Interviewer: Our starting design is an antibody Fv, and its target is an antitoxin Xre/MbcA/ParS-like toxin-binding domain-containing protein, possibly just one domain of it.

Target: MSMQDMYLSAFKQEHWDTFVELFDEWYATLPTEWKEEARLRGIPEDIGRVLLCEMKDSALKWIEKKVPALGDQSPASYLETEEGTNALRAAILRMPR

Starting design: VH: QVQLQESGPGLVKPSETLSLTCTVSGFSLLGVQHHWVRQAPGKGLEWLGVILEEDFPYYNTPFTSRLTISVDTSKNQFSLKLSSVTAADTAVYYCARVLAAQSGHWGQGTLVTVSS VL: EIVLTQSPDFQSVTPKEKVTITCRASQSVDDYLHWYQQKPDQSPKLLIKHASILMSGIPSRFSGSGSGTDFTLTINSLEAEDAATYYCQQIYNYQYTFGQGTKLEIK

Predicted starting complex, target first:
Amino acid sequence: MSMQDMYLSAFKQEHWDTFVELFDEWYATLPTEWKEEARLRGIPEDIGRVLLCEMKDSALKWIEKKVPALGDQSPASYLETEEGTNALRAAILRMPR
Amino acid sequence: QVQLQESGPGLVKPSETLSLTCTVSGFSLLGVQHHWVRQAPGKGLEWLGVILEEDFPYYNTPFTSRLTISVDTSKNQFSLKLSSVTAADTAVYYCARVLAAQSGHWGQGTLVTVSS
Amino acid sequence: EIVLTQSPDFQSVTPKEKVTITCRASQSVDDYLHWYQQKPDQSPKLLIKHASILMSGIPSRFSGSGSGTDFTLTINSLEAEDAATYYCQQIYNYQYTFGQGTKLEIK
Repeated sequence: MSMQDMYLSAFKQEHWDTFVELFDEWYATLPTEWKEEARLRGIPEDIGRVLLCEMKDSALKWIEKKVPALGDQSPASYLETEEGTNALRAAILRMPR
Repeated sequence: QVQLQESGPGLVKPSETLSLTCTVSGFSLLGVQHHWVRQAPGKGLEWLGVILEEDFPYYNTPFTSRLTISVDTSKNQFSLKLSSVTAADTAVYYCARVLAAQSGHWGQGTLVTVSS
Repeated sequence: EIVLTQSPDFQSVTPKEKVTITCRASQSVDDYLHWYQQKPDQSPKLLIKHASILMSGIPSRFSGSGSGTDFTLTINSLEAEDAATYYCQQIYNYQYTFGQGTKLEIK
């Protein structure tokens, strides 16, 4: 069972949606250019909201990095499929904070 | 506003189970991570564990056989049970959550004394 | 597993001076390191997340730097209210280890 499969099996839409809502106020204050760059890179808007709030402009570099919590794969590689995107949502929710 | 409040007995006998509850007001427990941290008198902070969702607790390794962290979303509470306590478990116990750009939310802490 | 060693354990400092506290990790934690402040009889307060991100409401005299194994918390002009114990915490894995603490005292 791959790391993506493990996260996908743990994904719950309600939990993700509740978590994302916590960032609404902060996201409104972020620079428009960060939001636009995330969109141009194909980052889903809900994921972008969380990552830009938590990592600021470093989020845009993190998307390409190999991440230990993702099985040494990049977030970008997860985003290649809809199932991988949900696995990434589950992983983001569970990452150490 | 968001508030966390620890509650439970202040005195526990050796070999018994220490039980604490953190009551949260002002936000939902769904989709967030909650921690337990303790501090023995005059000592440093010791992380005990976290519950990521309703079902994903992670514990500090020395405590894995004695510690249970759980959540009750219907009561907006999460709980700590530490079994087989000794005097070494005497400490102030904190519940906490930390989020992105917010300062973080910690309870006031509650002293639990393990004594005969 | 991951051990965080802070230096110094204790420091007595004159107001307005620059204070530097270090945290060394036993293995790389990238930038997954937090700094906390704890004043006497109070709960810990998060100052800096991810090595260098200052939390909202924290005075700009506080800053953090470092990555990998060596981290620094800096207070550029110490105020009397900064007398507290400071802890680093790694969040690289789910063991969330704290350093042993650094107590700052005002002369």

How does the antibody sit?

Designer: Every structure and binding effect here is computed, not measured. I number each chain sequentially and mark antibody residues HC or LC, for heavy or light chain. Unmarked residues are the target's.

HC Leu30 lies against Glu14, His15 and Thr18, while CDR-H3 covers Phe19, Leu22, Phe23 and Trp26, a hydrophobic helical patch. HC Asp55 forms a salt bridge with Lys12. The target's C-terminal tail, Leu93 to Arg97, makes backbone hydrogen bonds with HC Gln33, LC Tyr94 and LC Tyr96.

Interviewer: Does LC Y32L+I91H do anything to binding at all?

Designer: Not really; it's predicted to be neutral. In CDR-L3, LC His91 trades isoleucine's packing against Pro96 for a hydrogen bond to its backbone, and LC Leu32 gives up a faint contact with Trp62. The starting design remains the parent, the best so far, on which the next design is built.

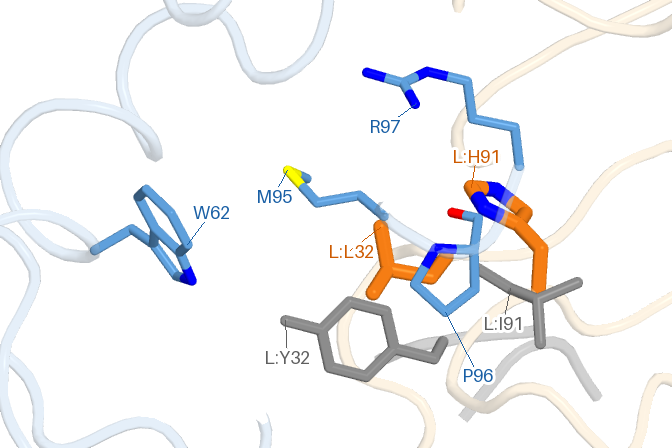
LC I91H+Y32L near target Trp62, Pro96 and Arg97, with old side chains gray, new ones orange and target residues blue. In every panel, a dashed line is a polar contact in that particular model; some don't hold up in repeat predictions, and the text doesn't count them.

Interviewer: Could HC S28Q+D55Y+A100V+Q102F weaken the interaction?

Designer: Unlikely; modelled binding stays similar. Uncharged HC Tyr55 loses the Lys12 salt bridge and HC Phe102 leaves Trp26, but HC Val100, bulkier than alanine, exchanges Phe23 for Phe19 and Arg97. Gains and losses may cancel.

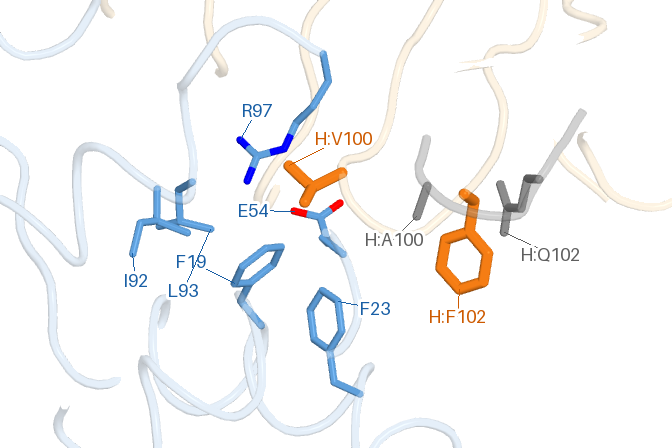
HC A100V+Q102F near target Phe19, Phe23, Glu54 and Arg97, with the old binder laid onto the new pose.

Interviewer: Does LC I91V+Y94W retain less affinity than the parent?

Designer: No, it's expected to retain about the same. The smaller LC Val91 keeps Arg97 but loses Pro96. LC Trp94 spreads its larger ring along Arg94, Met95 and Pro96, perhaps offsetting the loss of tyrosine's hydrogen bond.

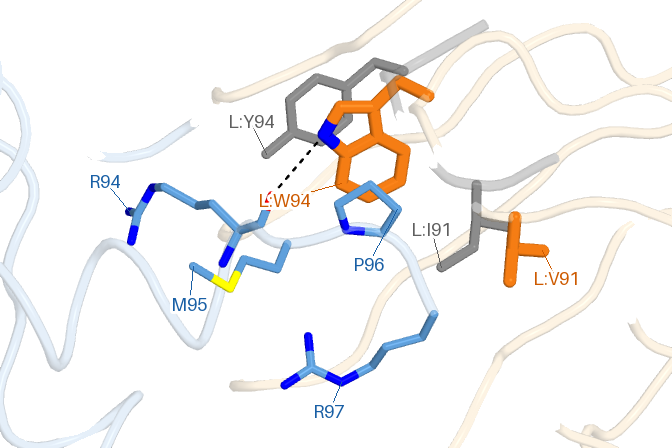
LC Y94W+I91V beside target Arg94 through Arg97.

Interviewer: Is HC G31A+Q33Y+H35E + LC Y94P harmful or helpful to the complex?

Designer: Very harmful, by prediction. It replaces two side chains that hydrogen-bond to the tail, HC Gln33 in CDR-H1 and LC Tyr94. That may be the cost, but no reliable pose emerges, so I can't describe new contacts or single out a mutation.

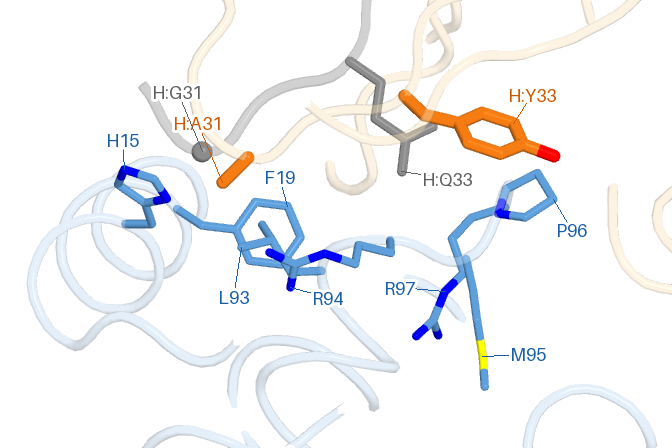
HC Q33Y+G31A with target His15, Phe19 and Leu93 through Arg97.

Interviewer: What's your best estimate: does HC L52W + LC N93V strengthen, weaken or preserve binding?

Designer: Weakens it, by this estimate. In the parent, HC Leu52 in CDR-H2 rests against Arg94, and LC Asn93 grazes Pro96. Tryptophan might crowd the tail, though the new arrangement is too uncertain to tell.

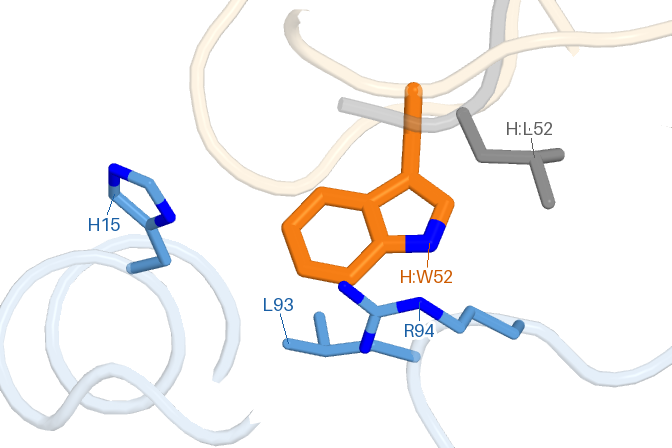
HC L52W with target His15, Leu93 and Arg94.

Interviewer: Does HC E53N + LC Y94F change binding at all?

Designer: Not really, in the prediction. The shorter HC Asn53 loses the hydrogen bond to His15. LC Phe94, lacking a hydroxyl, loses the one to Arg94's backbone, but lies along Arg94, Met95 and Pro96, which may compensate.

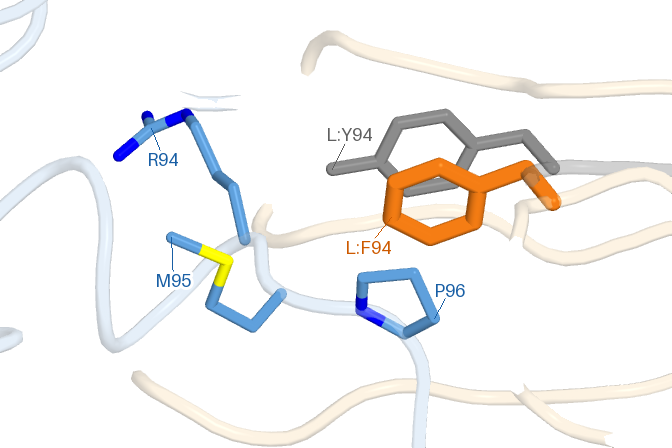
LC Y94F beside target Arg94, Met95 and Pro96.

Interviewer: Could HC S28D+G31Q weaken the interaction?

Designer: Unlikely; it's predicted to stay similar. Where glycine only skims the target, HC Gln31 hydrogen-bonds to Thr18 and meets Phe19. However, neighbouring HC Leu30 loses Thr18 and HC Asp28 holds nothing, so contact seems merely redistributed.

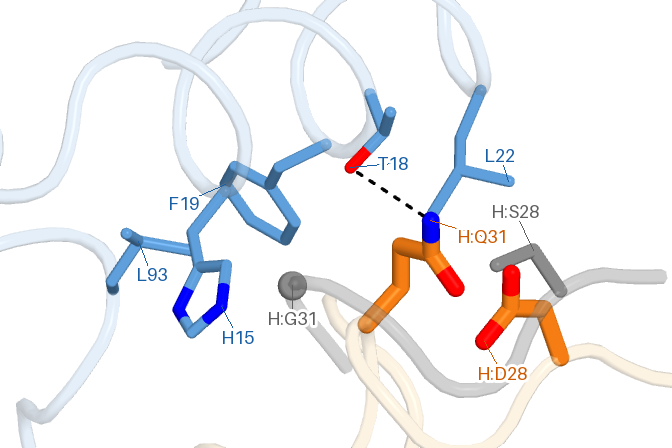
HC G31Q+S28D near target His15, Thr18 and Phe19.

Interviewer: Does HC L52Y + LC Y94W retain less affinity than the parent?

Designer: No, computed affinity is about level. HC Tyr52 keeps Arg94 and adds Leu93, so an aromatic ring can fit there. LC Trp94 again swaps a hydrogen bond for broader packing, and the Lys12 salt bridge disappears.

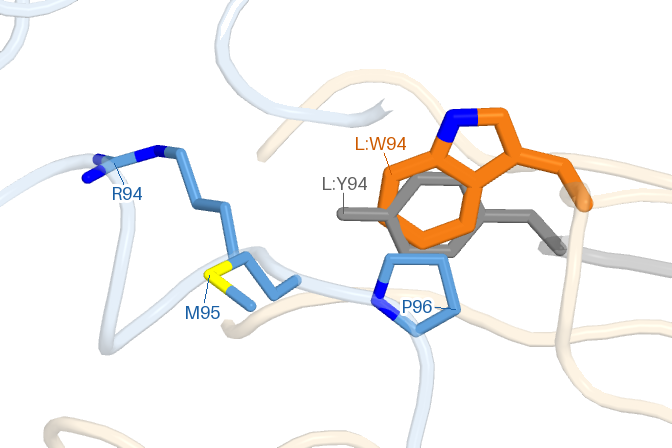
LC Y94W beside target Arg94, Met95 and Pro96.

Interviewer: Is LC Y94W+Y96I harmful or helpful?

Designer: Helpful, as modelled, and it becomes the parent. This time LC Trp94 both covers Arg94 to Pro96 and keeps the hydrogen bond to Arg94's backbone. LC Ile96 gives up tyrosine's bond to Arg97 and most of its Pro96 contact. Elsewhere, HC Glu53 gains a salt bridge with Arg94, and HC Val98 meets Arg97. Since the earlier LC Trp94 designs are neutral, I infer that a smaller neighbour may help the ring and tail settle together.

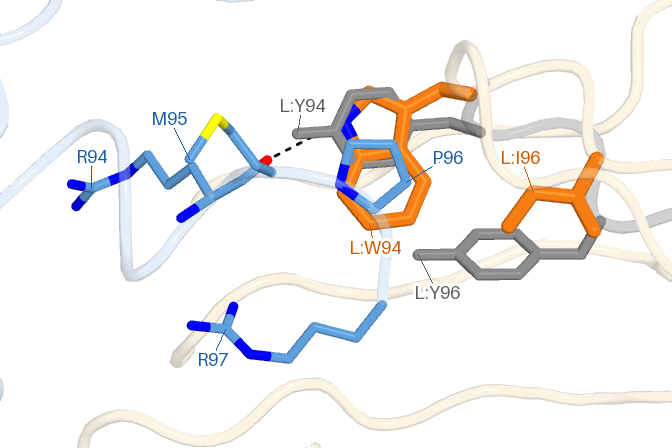
LC Y94W+Y96I beside target Arg94 through Arg97.

Interviewer: What's your estimate for HC L52R+V98G+Q102E + LC I91T: stronger, weaker or preserved?

Designer: Much weaker, by this estimate, with no trustworthy pose. The parent's HC Leu52, HC Val98 and LC Ile91 all give the tail nonpolar support. Arginine could repel Arg94, and glycine removes a side chain beside Arg97, but neither effect is isolated.

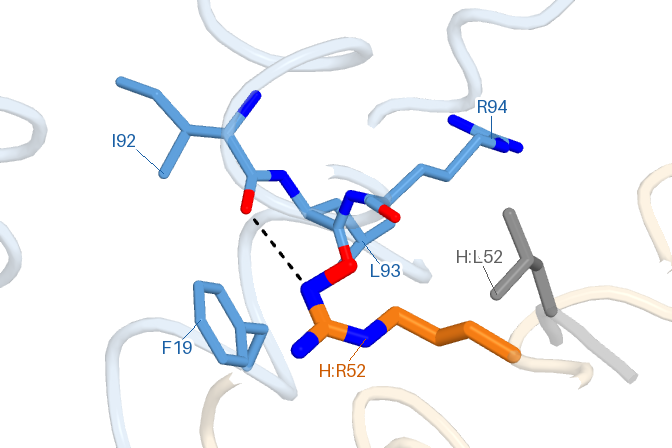
HC L52R with target Phe19, Ile92, Leu93 and Arg94.

Interviewer: Does HC L30W+L99A do anything to binding?

Designer: Yes, it's predicted to weaken it. HC Leu99 sits against Phe19 and Leu22, whereas alanine scarcely reaches Leu22, probably leaving hydrophobic surface uncovered. HC Trp30 keeps His15 but shifts from Glu14 to Thr18, and polar links to Lys12, His15 and Leu93 vanish elsewhere. Either mutation could contribute.

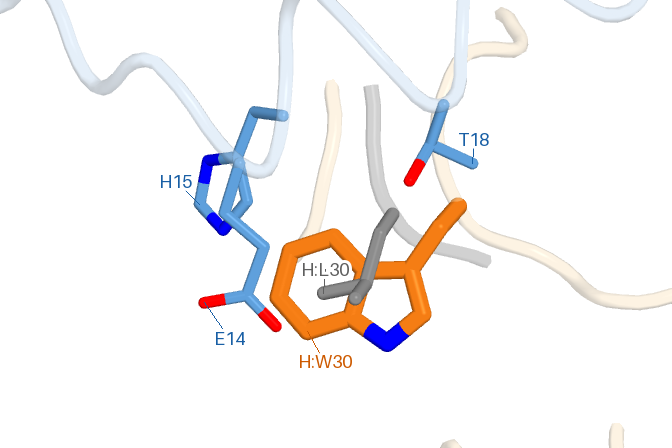
HC L30W beside target Glu14, His15 and Thr18.

Interviewer: Could HC G31P+L99F weaken the interaction?

Designer: Unlikely; I expect similar binding. HC Pro31 turns glycine's glancing contacts into packing against His15, Thr18, Phe19 and Leu93. HC Phe99 loses Phe19 but keeps Leu22, suggesting that a large hydrophobic side chain still serves there.

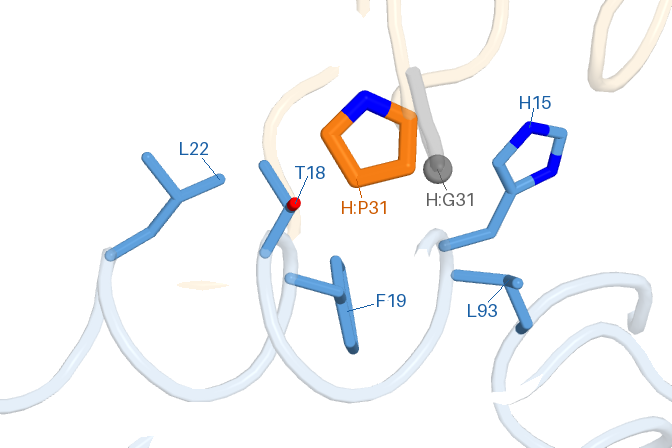
HC G31P among target His15, Thr18, Phe19 and Leu93.

Interviewer: Does HC V98G+Q102E + LC Y32N+I91T retain less affinity than the parent?

Designer: Yes, it's computed to retain less. HC Gly98 and LC Thr91 both lose packing against Arg97, and LC Asn32 in CDR-L1 drops tyrosine's hydrogen bond to Trp62. HC Glu102 gains Trp26, and Arg97's backbone gains hydrogen bonds, but apparently these don't repay the losses.

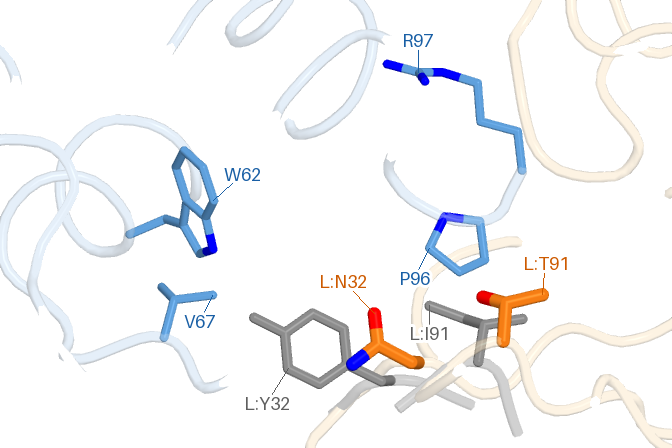
LC I91T+Y32N near target Trp62, Pro96 and Arg97.

Interviewer: Is HC E54D+Q102E harmful or helpful?

Designer: Helpful, the prediction says, so both mutations carry forward. The shorter HC Asp54 leaves His15 for a salt bridge with Arg94. HC Glu102 lies against Trp26, where the parent's glutamine has no lasting partner. LC Asp31 also pairs with Lys65, though HC Asp55 loses Lys12. The gain could come from either mutation or both.

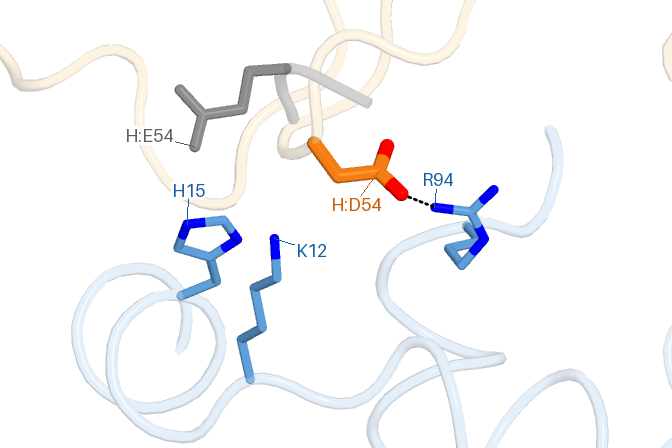
HC E54D near target Lys12, His15 and Arg94.

Interviewer: Would you estimate that HC Q33Y + LC Y32W strengthens, weakens or preserves binding?

Designer: Weakens it greatly, by this estimate. HC Tyr33 leans on Arg94 but loses glutamine's hydrogen bonds to the Leu93 and Met95 backbone. LC Trp32 touches Trp62 and Met95, without the former bond to Trp62. Both designs containing HC Q33Y fare badly, which suggests the tail needs glutamine's amide, both a donor and an acceptor, although that mutation never appears alone.

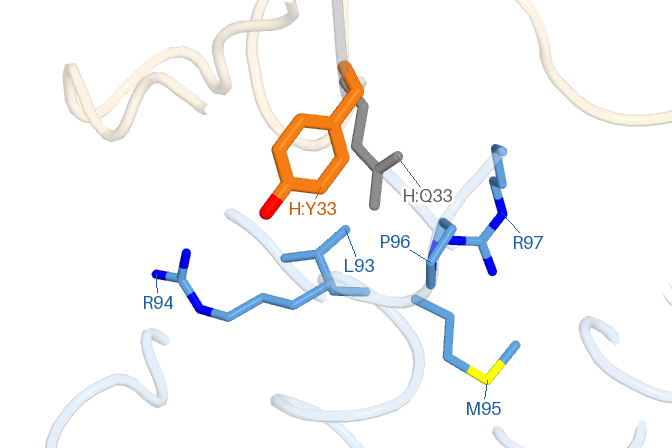
HC Q33Y beside target Leu93 through Arg97.

Interviewer: Does HC P57S+A101P + LC Y32N+I91T do anything to binding?

Designer: Yes, it's predicted to strengthen it greatly, and it becomes the parent. HC Pro101 rests against Trp26, which alanine only brushes; proline suits aromatic faces and may stiffen CDR-H3. LC Thr91 keeps Pro96 and Arg97, while HC Ser57 and LC Asn32 stay clear of the target. HC Glu53 regains its bond to His15, but the Trp62 bond and the Arg94 salt bridges go, so contacts don't fully explain a gain this large.

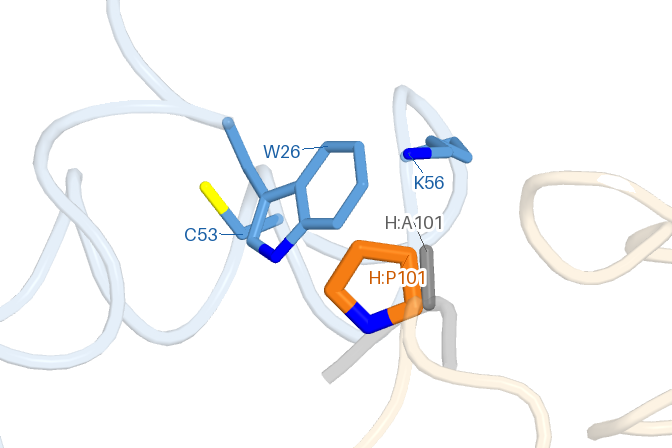
HC A101P near target Trp26, Cys53 and Lys56.

Interviewer: Which design is best overall?

Designer: That one, with predicted binding far better than the start and a confidently modelled interface. It carries HC E54D+P57S+A101P+Q102E and LC Y32N+I91T+Y94W+Y96I.

Final design: VH: QVQLQESGPGLVKPSETLSLTCTVSGFSLLGVQHHWVRQAPGKGLEWLGVILEDDFSYYNTPFTSRLTISVDTSKNQFSLKLSSVTAADTAVYYCARVLAPESGHWGQGTLVTVSS VL: EIVLTQSPDFQSVTPKEKVTITCRASQSVDDNLHWYQQKPDQSPKLLIKHASILMSGIPSRFSGSGSGTDFTLTINSLEAEDAATYYCQQTYNWQITFGQGTKLEIK

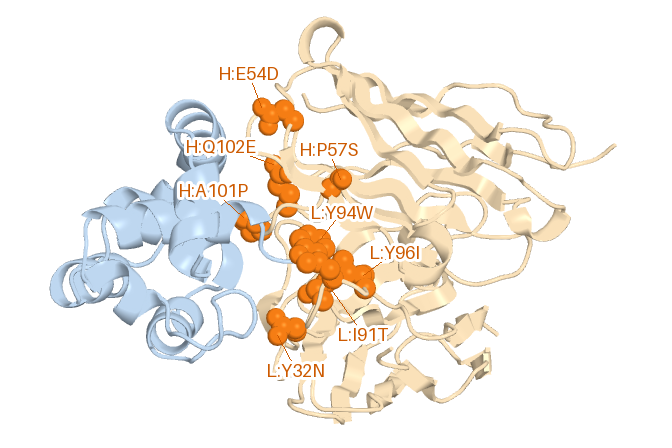
The whole final complex, target pale blue and binder pale orange, with side chains that differ from the start as orange spheres.

Interviewer: So what does this target want from a binder?

Designer: The predictions favor holding its tail with both hydrogen bonds and packing. Polar HC Gln33 and HC His35 bond to the backbone, HC Leu52 and HC Phe56 support Arg94, and LC Thr91 meets Pro96 and Arg97. A broad ring, LC Trp94, covers Met95 and Pro96, and does best alongside LC Ile96.

Along the helix, they favor hydrophobic bulk at HC Leu30 and HC Leu99, with HC Pro101 and HC Glu102 against Trp26. Acidic HC Glu53, HC Asp54 and HC Asp55 suit His15 and Lys12, although individual salt bridges come and go without tracking the outcome.

They argue against tyrosine at HC 33, alanine at HC 99, tryptophan or arginine at HC 52, and glycine at HC 98, each inferred from combined mutations. The glycine is especially suspect because its three companions in one weakened design, HC Q102E and LC Y32N+I91T, all appear in the best one.